# Antibody Fv designs against a Gammaproteobacteria plasmid stabilization protein

Target, a plasmid stabilization protein from Gammaproteobacteria: MSKVEVTQVAVQSLTMLSRYMAEFISPADALKVVSQLLNLSQQRLSDNPLQFPLCHELERLGVMDYRQITVDKYKILYRYDPSLDTAFITAFMRQKQSAQQLLIDYTLLSR

Starting Fv, numbered sequentially along each chain: VH: EVQLVESGGNLVQPGGSLRLSCEVSGFKIPNNAMSWVRQAPGQGLEWLSIIFPPGPTFYAESVKDRFTISRPDSKNTLYLQMNSLRAEDTGTYFCARVDGDGEFGMDVWGQGTTVTVSS VL: DIQMTQSPSSLSASVGDRVTITCQASQDSRNSLNWYQQKPGKAPKLLIYGADKLQTGVSSKFSGSGSGTHFTLTISSLQPEDIATYYCQQFMDFTYSFGGGTKVEIK

Predicted starting complex, target first:
Amino acid sequence: MSKVEVTQVAVQSLTMLSRYMAEFISPADALKVVSQLLNLSQQRLSDNPLQFPLCHELERLGVMDYRQITVDKYKILYRYDPSLDTAFITAFMRQKQSAQQLLIDYTLLSR
Amino acid sequence: EVQLVESGGNLVQPGGSLRLSCEVSGFKIPNNAMSWVRQAPGQGLEWLSIIFPPGPTFYAESVKDRFTISRPDSKNTLYLQMNSLRAEDTGTYFCARVDGDGEFGMDVWGQGTTVTVSS
Amino acid sequence: DIQMTQSPSSLSASVGDRVTITCQASQDSRNSLNWYQQKPGKAPKLLIYGADKLQTGVSSKFSGSGSGTHFTLTISSLQPEDIATYYCQQFMDFTYSFGGGTKVEIK
Repeated sequence: MSKVEVTQVAVQSLTMLSRYMAEFISPADALKVVSQLLNLSQQRLSDNPLQFPLCHELERLGVMDYRQITVDKYKILYRYDPSLDTAFITAFMRQKQSAQQLLIDYTLLSR
Repeated sequence: EVQLVESGGNLVQPGGSLRLSCEVSGFKIPNNAMSWVRQAPGQGLEWLSIIFPPGPTFYAESVKDRFTISRPDSKNTLYLQMNSLRAEDTGTYFCARVDGDGEFGMDVWGQGTTVTVSS
Repeated sequence: DIQMTQSPSSLSASVGDRVTITCQASQDSRNSLNWYQQKPGKAPKLLIYGADKLQTGVSSKFSGSGSGTHFTLTISSLQPEDIATYYCQQFMDFTYSFGGGTKVEIK
């Protein structure tokens, strides 16, 4: 079983996703959705961190480091380090959000 | 039956550090969030921190830079590392299980462990 | 960050009385509010979750209502075993806030 870790960027993006959903559903229901995303990613990535494809958006830019889980209206961006046998979850977002823009926003602004 | 038992409460001086433990027993730890809550003598409940599987943590502003919640994978134990302790940190510290299926209420509590910060 | 105002801070009532405790939040969290009972020297006990849902094993004498920013806990018939402090709790953005508590005593 591979290790699964959640990065600080991923936590920030998860918080923003929860805030977005709370505009439309209760905070408890929003947190239930984000908790389900966390549990699913842990279960699937610990089982096989390579089962998901490269992130298409980033692949087109020549960035081959990121893989993507697509679940319902959401996507989860992660990287796998084979030397550590560890998947690093990097972002949670709505499916229509730009992975490129999110990584730029969090690396340039959240410092 | 799920049981939570806190330990590690002690008398410490201001500026000191203390690590609290919460032992989980009664069954294997499920995919539940876990939380710490404290209560100063004669006062109300104050939420401190929560940890979610597989590891995201969140804190009350009053403790954010001084307290660290953790749950090592190899142990059936929740920890609260408390640094730079102040007199206002005096109180009883409870660990609690958060029920994600039940609207994130804290459905199981330990008995608490007492921390006193005094010269 | 949610600020919780709980009223009254204490009350005294007779056995058999209907008791109502209120909780007001600074932000609308819809039904994301829980109620707890804490007896002297004991840990808190979850009574109501999601504003109006009764926790398993809790007496149906307790009921909750409300949504948004105004919430109520009702004890239909106060008994000596109900002497306790009652707390509301809301959460938003992965953080929790407790109300200040209501101490309930019997005359």

All structures and outcomes below were computed, and none was confirmed by experiment.

## Trial 1: VH Phe52Leu and VL Arg30Asn

VH Phe52, in CDR-H2, rested against target Leu31. VL Arg30, in CDR-L1, hydrogen-bonded to the backbone of target Glu23 and Ile25 and lay against Ile25 and Ser26. With both swapped, the design was predicted to bind far worse, and the starting Fv remained the parent. The variant could not be placed reliably on the target. Smaller side chains may have left gaps, but neither swap could be blamed individually.

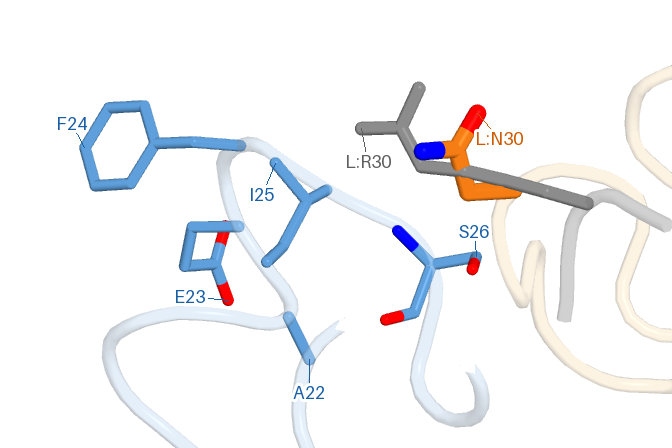
VL Arg30Asn near target Glu23, Ile25 and Ser26, with the old side chain gray, the new one orange and the target's residues blue. The close-ups each come from a single predicted structure, whose polar contacts are dashed; the discussion ignores those that don't recur across predictions.

## Trial 2: VH Gly100Glu and VL Ser29Ile

VH Gly100, in CDR-H3, only grazed target Lys32, and VL Ser29, in CDR-L1, only grazed target Pro27. The modelled interface deteriorated, and the pair was dropped. Glu100 hydrogen-bonded to target Ser35, while Ile29 found no lasting partner. VL Arg30 gained target Pro27 but lost its Glu23 bond and Ile25 packing, and VH Phe52 left target Leu31. These losses probably outweighed the gains.

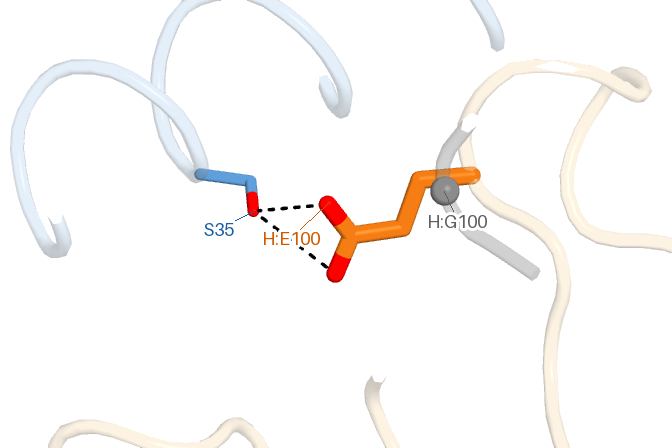
VH Gly100Glu beside target Ser35.

## Trial 3: VL Phe94Leu

VL Phe94, in CDR-L3, nestled among the target's helical residues Leu14, Thr15, Ser18, Leu31 and Val34. The leucine variant was expected to be a weaker binder and was not kept. It held on to Leu14, Ser18 and Val34 but missed Thr15 and Leu31. Although VH Glu103 gained a salt bridge with target Lys32, this apparently could not replace a broad ring filling a largely nonpolar pocket.

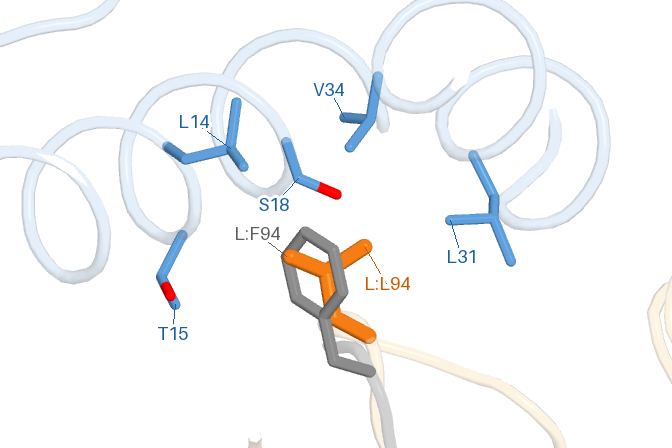
VL Phe94Leu among target Leu14, Thr15, Ser18, Leu31 and Val34.

## Trial 4: VL Phe91Asn

VL Phe91, also in CDR-L3, covered target Pro27, Ala28 and Leu31. Asparagine was predicted to bind worse, so the parent stood. Asn91 only brushed Leu31, VH Phe52 lost that same target residue, and VL Arg30 gave up its bond to target Glu23 while gaining Pro27. A short polar amide was probably a poor cover for this hydrophobic patch.

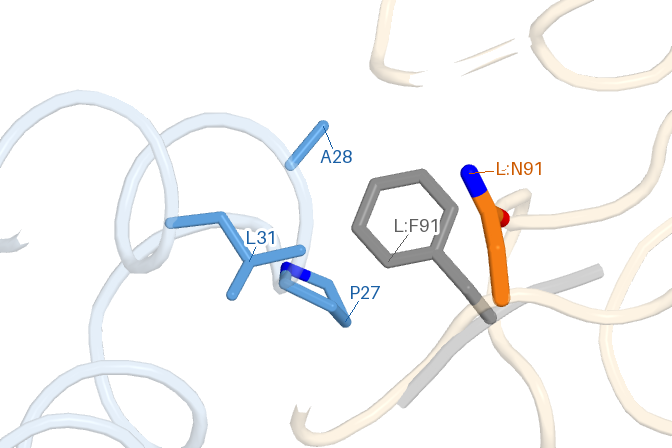
VL Phe91Asn near target Pro27, Ala28 and Leu31.

## Trial 5: VL Ser29Tyr and VL Ser32Leu

Both serines sat in CDR-L1. Ser29 had only slight contact with target Pro27, whereas Ser32 lay against it and hydrogen-bonded to the backbone of target Ala28. The modelled interface improved, and this variant became the parent.

Tyr29 packed against Pro27 and Leu32 against Ala28. CDR-H2 also resettled: VH Phe52 moved from target Leu31 to Leu38, VH Pro53 reached target Gln42, and VH Pro54 added target Val4. VH Glu103 no longer sat near the like-charged target Asp29, though VL Arg30 lost its bond to target Glu23. Larger side chains plausibly suited the nonpolar Pro27 and Ala28, but the credit could not be divided between the swaps.

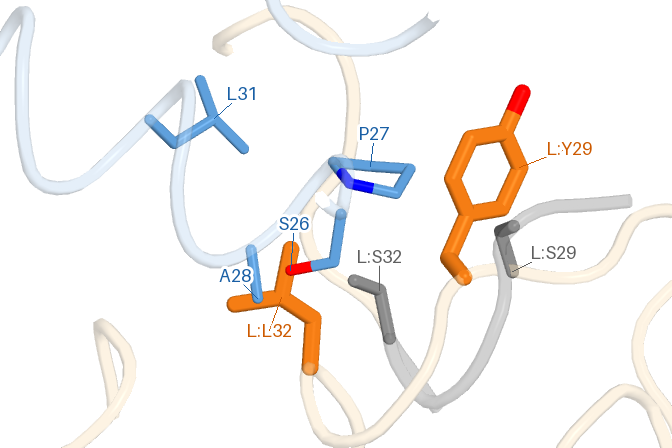
VL Ser29Tyr and VL Ser32Leu beside target Ser26, Pro27, Ala28 and Leu31.

## Trial 6: VH Pro53Tyr and VH Glu103Met

In the new parent, VH Pro53 leaned on target Gln42, and VH Glu103, in CDR-H3, formed a salt bridge with target Lys32. The double variant was expected to be a much weaker binder and was discarded. Tyr53 packed against Gln42 and hydrogen-bonded to it, while Met103 met target Ala28. However, the salt bridge was gone, VH Phe104 lost target Lys32 and Ser35, and VH Pro56 lost target Val11. Removing the charge, loosening CDR-H2 or both may have been responsible.

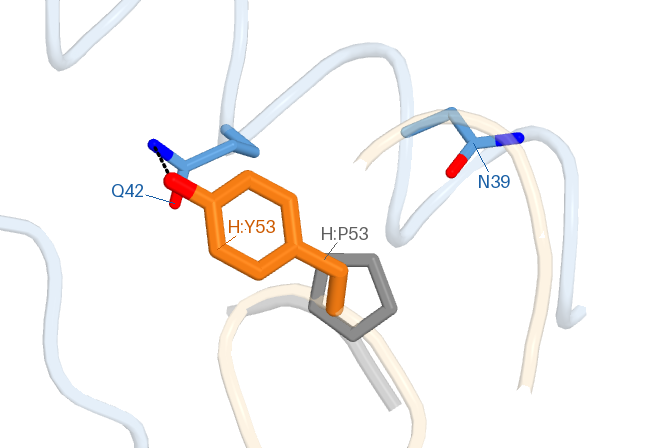
VH Pro53Tyr near target Asn39 and Gln42.

## Trial 7: VH Pro56Ile

VH Pro56, in CDR-H2, sat against target Val6, Val11 and Leu38. With isoleucine there, the modelled interface deteriorated, and proline stayed. Ile56 kept those partners and even added target Phe92, so the contacts did not explain the result. Proline's ring may have mattered for holding the loop in shape.

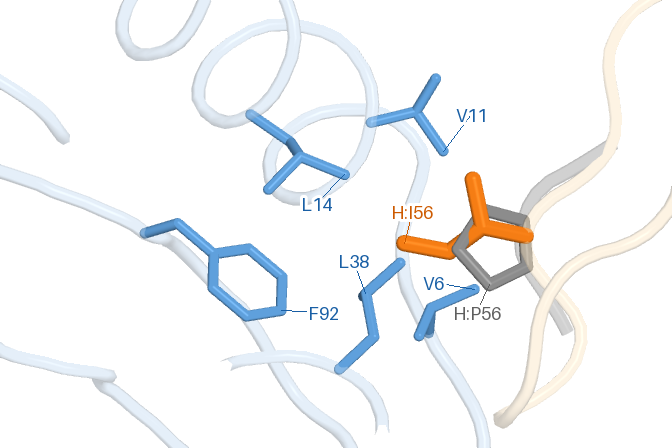
VH Pro56Ile among target Val6, Val11, Leu14, Leu38 and Phe92.

## Trial 8: VL Arg30Tyr

By this stage, VL Arg30 had only a glancing contact with target Ala28. The tyrosine variant was predicted to bind better and took over as the parent. Tyr30 lay against target Pro27. Aromatic rings pack well on proline, so the swap likely turned an underused charged side chain into a useful nonpolar contact.

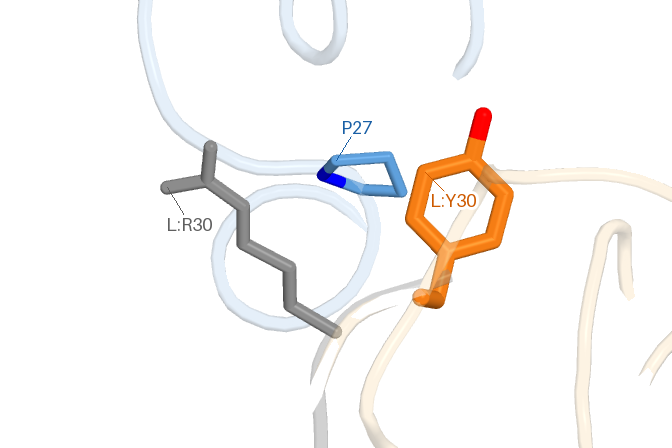
VL Arg30Tyr beside target Pro27.

## Trial 9: VH Pro56Ile and VL Asp93Ala

VH Pro56 contacted target Val6, Val11 and Leu38, and VL Asp93, in CDR-L3, formed a salt bridge with target Arg19. The modelled interface deteriorated sharply, leaving the parent in place. Ile56 added target Leu14 and VH Pro54 reached target Ile89, but Ala93 merely skimmed target Leu31, and VL Phe94 lost target Leu14 and Thr15. The decline exceeded that of Pro56Ile alone on the previous parent, suggesting that the salt bridge helped seat CDR-L3.

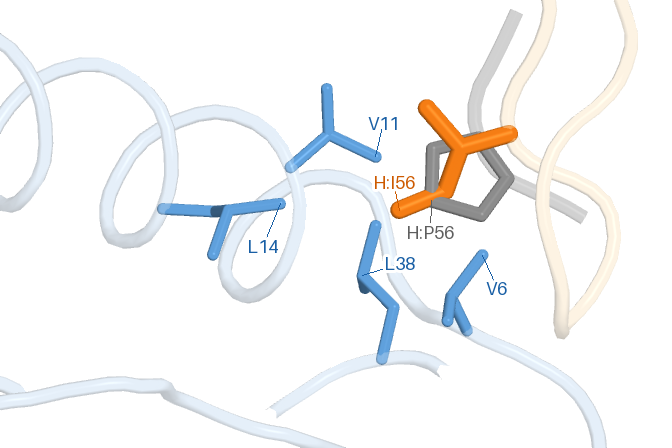
VH Pro56Ile among target Val6, Val11, Leu14 and Leu38.

## Trial 10: VH Pro56Ile and VL Phe94Ile

These swaps replaced the proline on target Val6, Val11 and Leu38 and the ring in the pocket between target Leu14 and Leu31. The result was expected to be a far weaker binder and was set aside. No dependable binding pose emerged. Both positions had already responded poorly to aliphatic replacements, so either could have contributed.

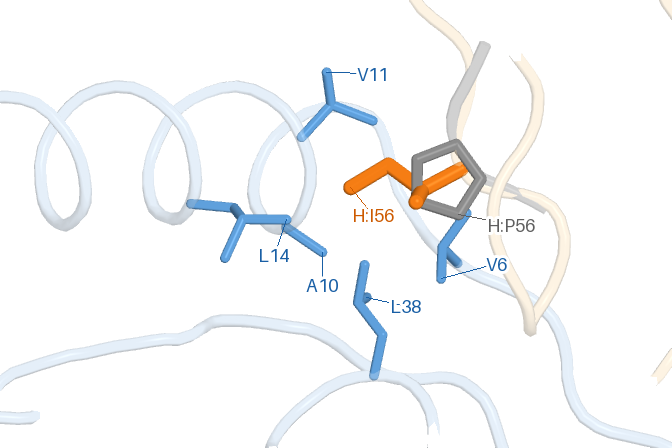
VH Pro56Ile near target Val6, Ala10, Val11, Leu14 and Leu38.

## Trial 11: VH Pro54Gly and VH Pro56Ile

VH Pro54 bridged the target's strand residues Val4 and Val6 and its helical residues Leu38 and Gln42. VH Pro56 shared Val6 and Leu38 and also met target Val11. Without these prolines, the design was predicted to bind much worse, and the parent was retained. Its placement was too uncertain to read contacts. CDR-H2 had probably lost both rigidity and packing surface.

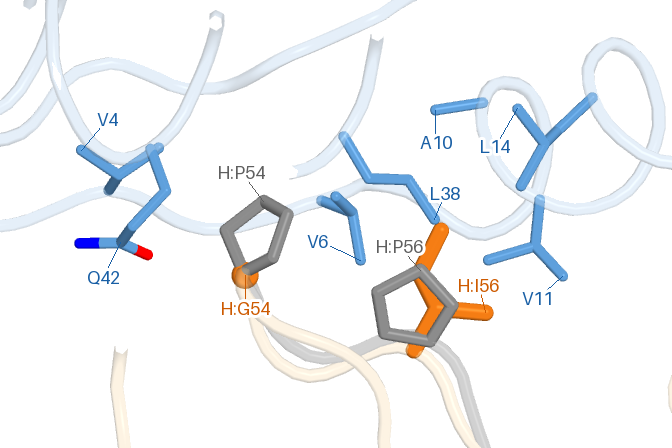
VH Pro54Gly and VH Pro56Ile laid onto the parent's pose, near target Val4, Val6, Val11, Leu38 and Gln42.

## Trial 12: VH Pro54Gly and VH Gly100Glu

VH Pro54 lay on target Val4, Val6, Leu38 and Gln42, while VH Gly100 hardly reached target Lys32. A large deterioration of the modelled interface followed, and neither swap was kept. The complex had no trustworthy arrangement. Glycine could not supply Pro54's packing, which was a plausible cause, though Glu100 may have added to the damage.

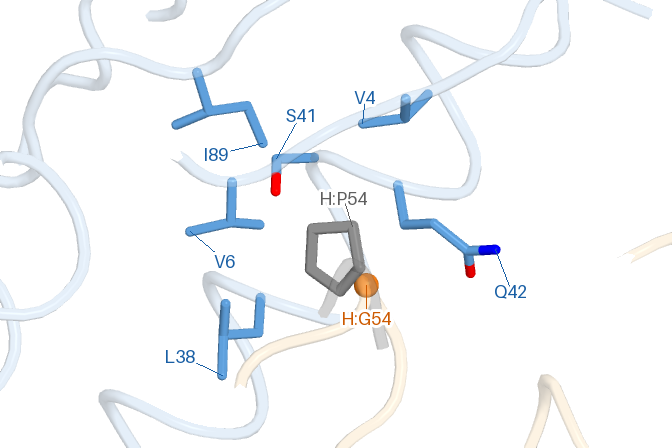
VH Pro54Gly near target Val4, Val6, Leu38, Ser41, Gln42 and Ile89.

## Trial 13: VH Gly55Gln

VH Gly55, flanked by Pro54 and Pro56, made faint contact with target Val6. Glutamine gave what was expected to be a much weaker binder, so glycine remained. Gln55 only skirted target Val4, Glu5 and Val6, which offered little explanation. The turn may have needed backbone angles that glycine adopts most easily.

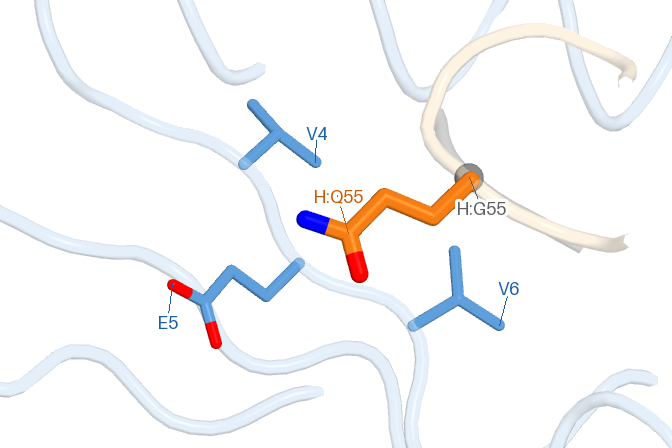
VH Gly55Gln alongside target Val4, Glu5 and Val6.

## Trial 14: VH Gly100Glu and VL Phe91Val

VH Gly100 lay at the fringe of target Lys32, and VL Phe91 pressed on target Leu31. This combination was predicted to bind worse and went no further. Glu100 hydrogen-bonded to target Ser35 and Asn39, but Val91 scarcely reached Leu31, and VH Pro53 lost target Gln42. As with Asn91, a smaller side chain seemed to leave Leu31 poorly covered, although the swaps' effects were not separated.

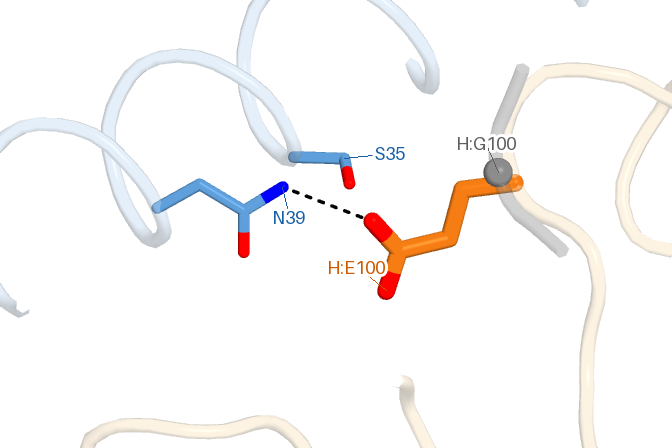
VH Gly100Glu beside target Ser35 and Asn39.

## Trial 15: VL Phe94Ile

VL Phe94, lodged among target Leu14, Thr15, Ser18, Leu31 and Val34, was this time swapped to isoleucine alone. The modelled interface deteriorated greatly, and the parent was unchanged. No reliable pose was found, so this swap was enough to reproduce the result of trial 10. Like leucine, isoleucine probably underfilled the pocket, and its branching near the backbone may have made the fit poorer still.

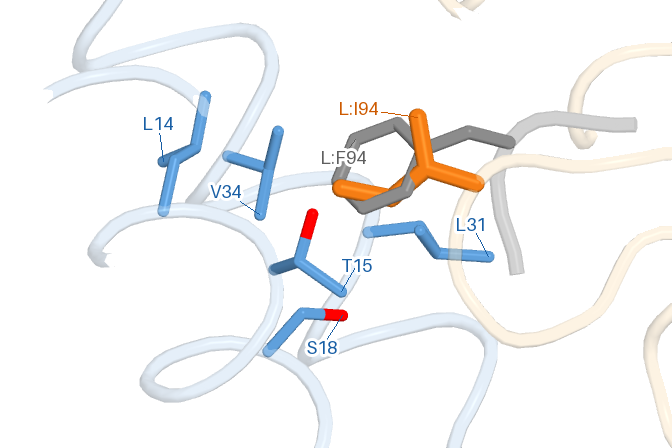
VL Phe94Ile among target Leu14, Thr15, Ser18, Leu31 and Val34.

## Trial 16: VH Pro53Lys and VH Pro54Gly

Both prolines touched target Gln42, and VH Pro54 also covered target Val4, Val6 and Leu38. The variant was expected to be a far weaker binder and was rejected. Its position on the target was unresolved. Two flexible residues in place of consecutive prolines could have cost CDR-H2 its shape.

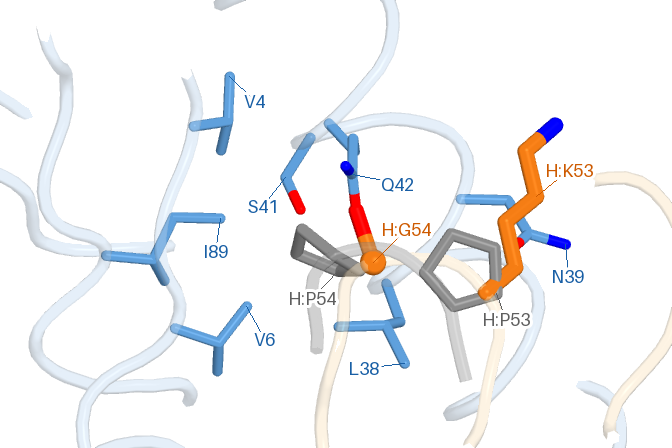
VH Pro53Lys and VH Pro54Gly near target Val4, Val6, Leu38, Asn39 and Gln42.

## Trial 17: VH Pro54Gly and VH Phe58Leu

VH Pro54 sat on the target patch around Val6 and Leu38, and VH Phe58, further along CDR-H2, lay against target Val11. Binding was predicted to be far worse, and the pair was not carried forward. Again there was no credible pose. Every variant containing Pro54Gly had ended this way, which implicated that swap, although it was never tried alone.

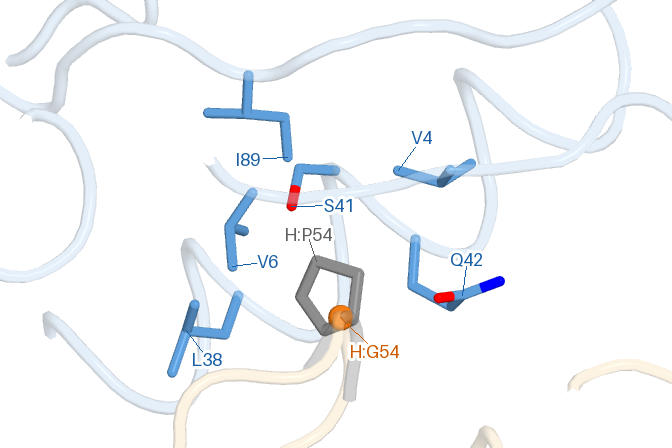
VH Pro54Gly laid onto the parent's pose, near target Val4, Val6, Leu38, Ser41, Gln42 and Ile89.

## Trial 18: VH Phe52Tyr

VH Phe52 packed against target Leu38. With a hydroxyl added to its ring, the modelled interface deteriorated severely, and phenylalanine stayed. The variant could not be positioned with confidence. The hydroxyl may have been crowded or buried without a partner. Together with the leucine in trial 1, this hinted at a site closely fitted to phenylalanine.

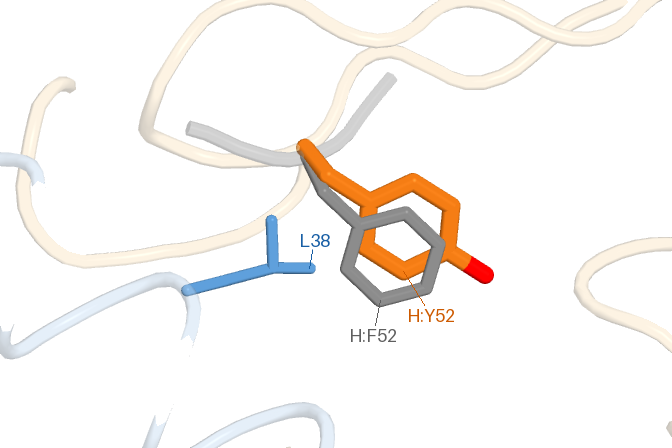
VH Phe52Tyr beside target Leu38.

## The final design

The best design came from trial 8 and carried VL Ser29Tyr, Arg30Tyr and Ser32Leu, all in CDR-L1. It was predicted to bind far better than the starting Fv, with a confidently modelled interface.

Final sequence: VH: EVQLVESGGNLVQPGGSLRLSCEVSGFKIPNNAMSWVRQAPGQGLEWLSIIFPPGPTFYAESVKDRFTISRPDSKNTLYLQMNSLRAEDTGTYFCARVDGDGEFGMDVWGQGTTVTVSS VL: DIQMTQSPSSLSASVGDRVTITCQASQDYYNLLNWYQQKPGKAPKLLIYGADKLQTGVSSKFSGSGSGTHFTLTISSLQPEDIATYYCQQFMDFTYSFGGGTKVEIK

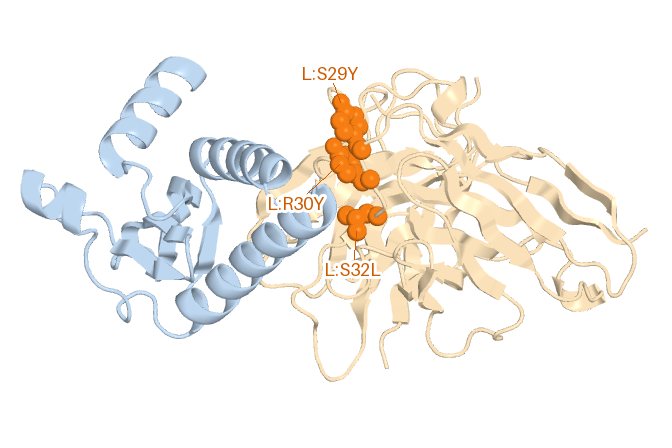
The final complex, with the target pale blue, the binder pale orange and the side chains that differ from the start as orange spheres.

## What the predictions favored against this target

The predictions favored aromatic rings on the target's hydrophobic helical surface. VL Phe94 filled the pocket between target Leu14, Thr15, Ser18, Leu31 and Val34, VL Phe91 covered target Leu31, and VH Phe52 met target Leu38. VH Phe58 on target Val11 and VH Phe104 on target Leu31, Lys32 and Ser35 also contributed contacts, though neither was swapped alone.

Around target Pro27 and Ala28, the modelled interface preferred bulky, uncharged side chains. Tyrosine at VL 30 helped by itself, while VL Tyr29 and Leu32 helped as a pair, although Tyr29 was not among the final design's firm contacts.

The target patch of Val4, Val6, Val11, Leu38 and Gln42 appeared to suit the compact Pro-Pro-Gly-Pro turn at VH 53 to 56. Acidic residues matched the target's nearby positive charges, with VL Asp93 on Arg19 and VH Glu103 on Lys32, though each was removed only alongside another swap.

The predictions argued against shrinking the CDR-L3 rings, adding a hydroxyl at VH 52, altering the CDR-H2 turn or giving up either salt bridge. New hydrogen bonds from VH 53 or VH 100 never made up for the changes that accompanied them.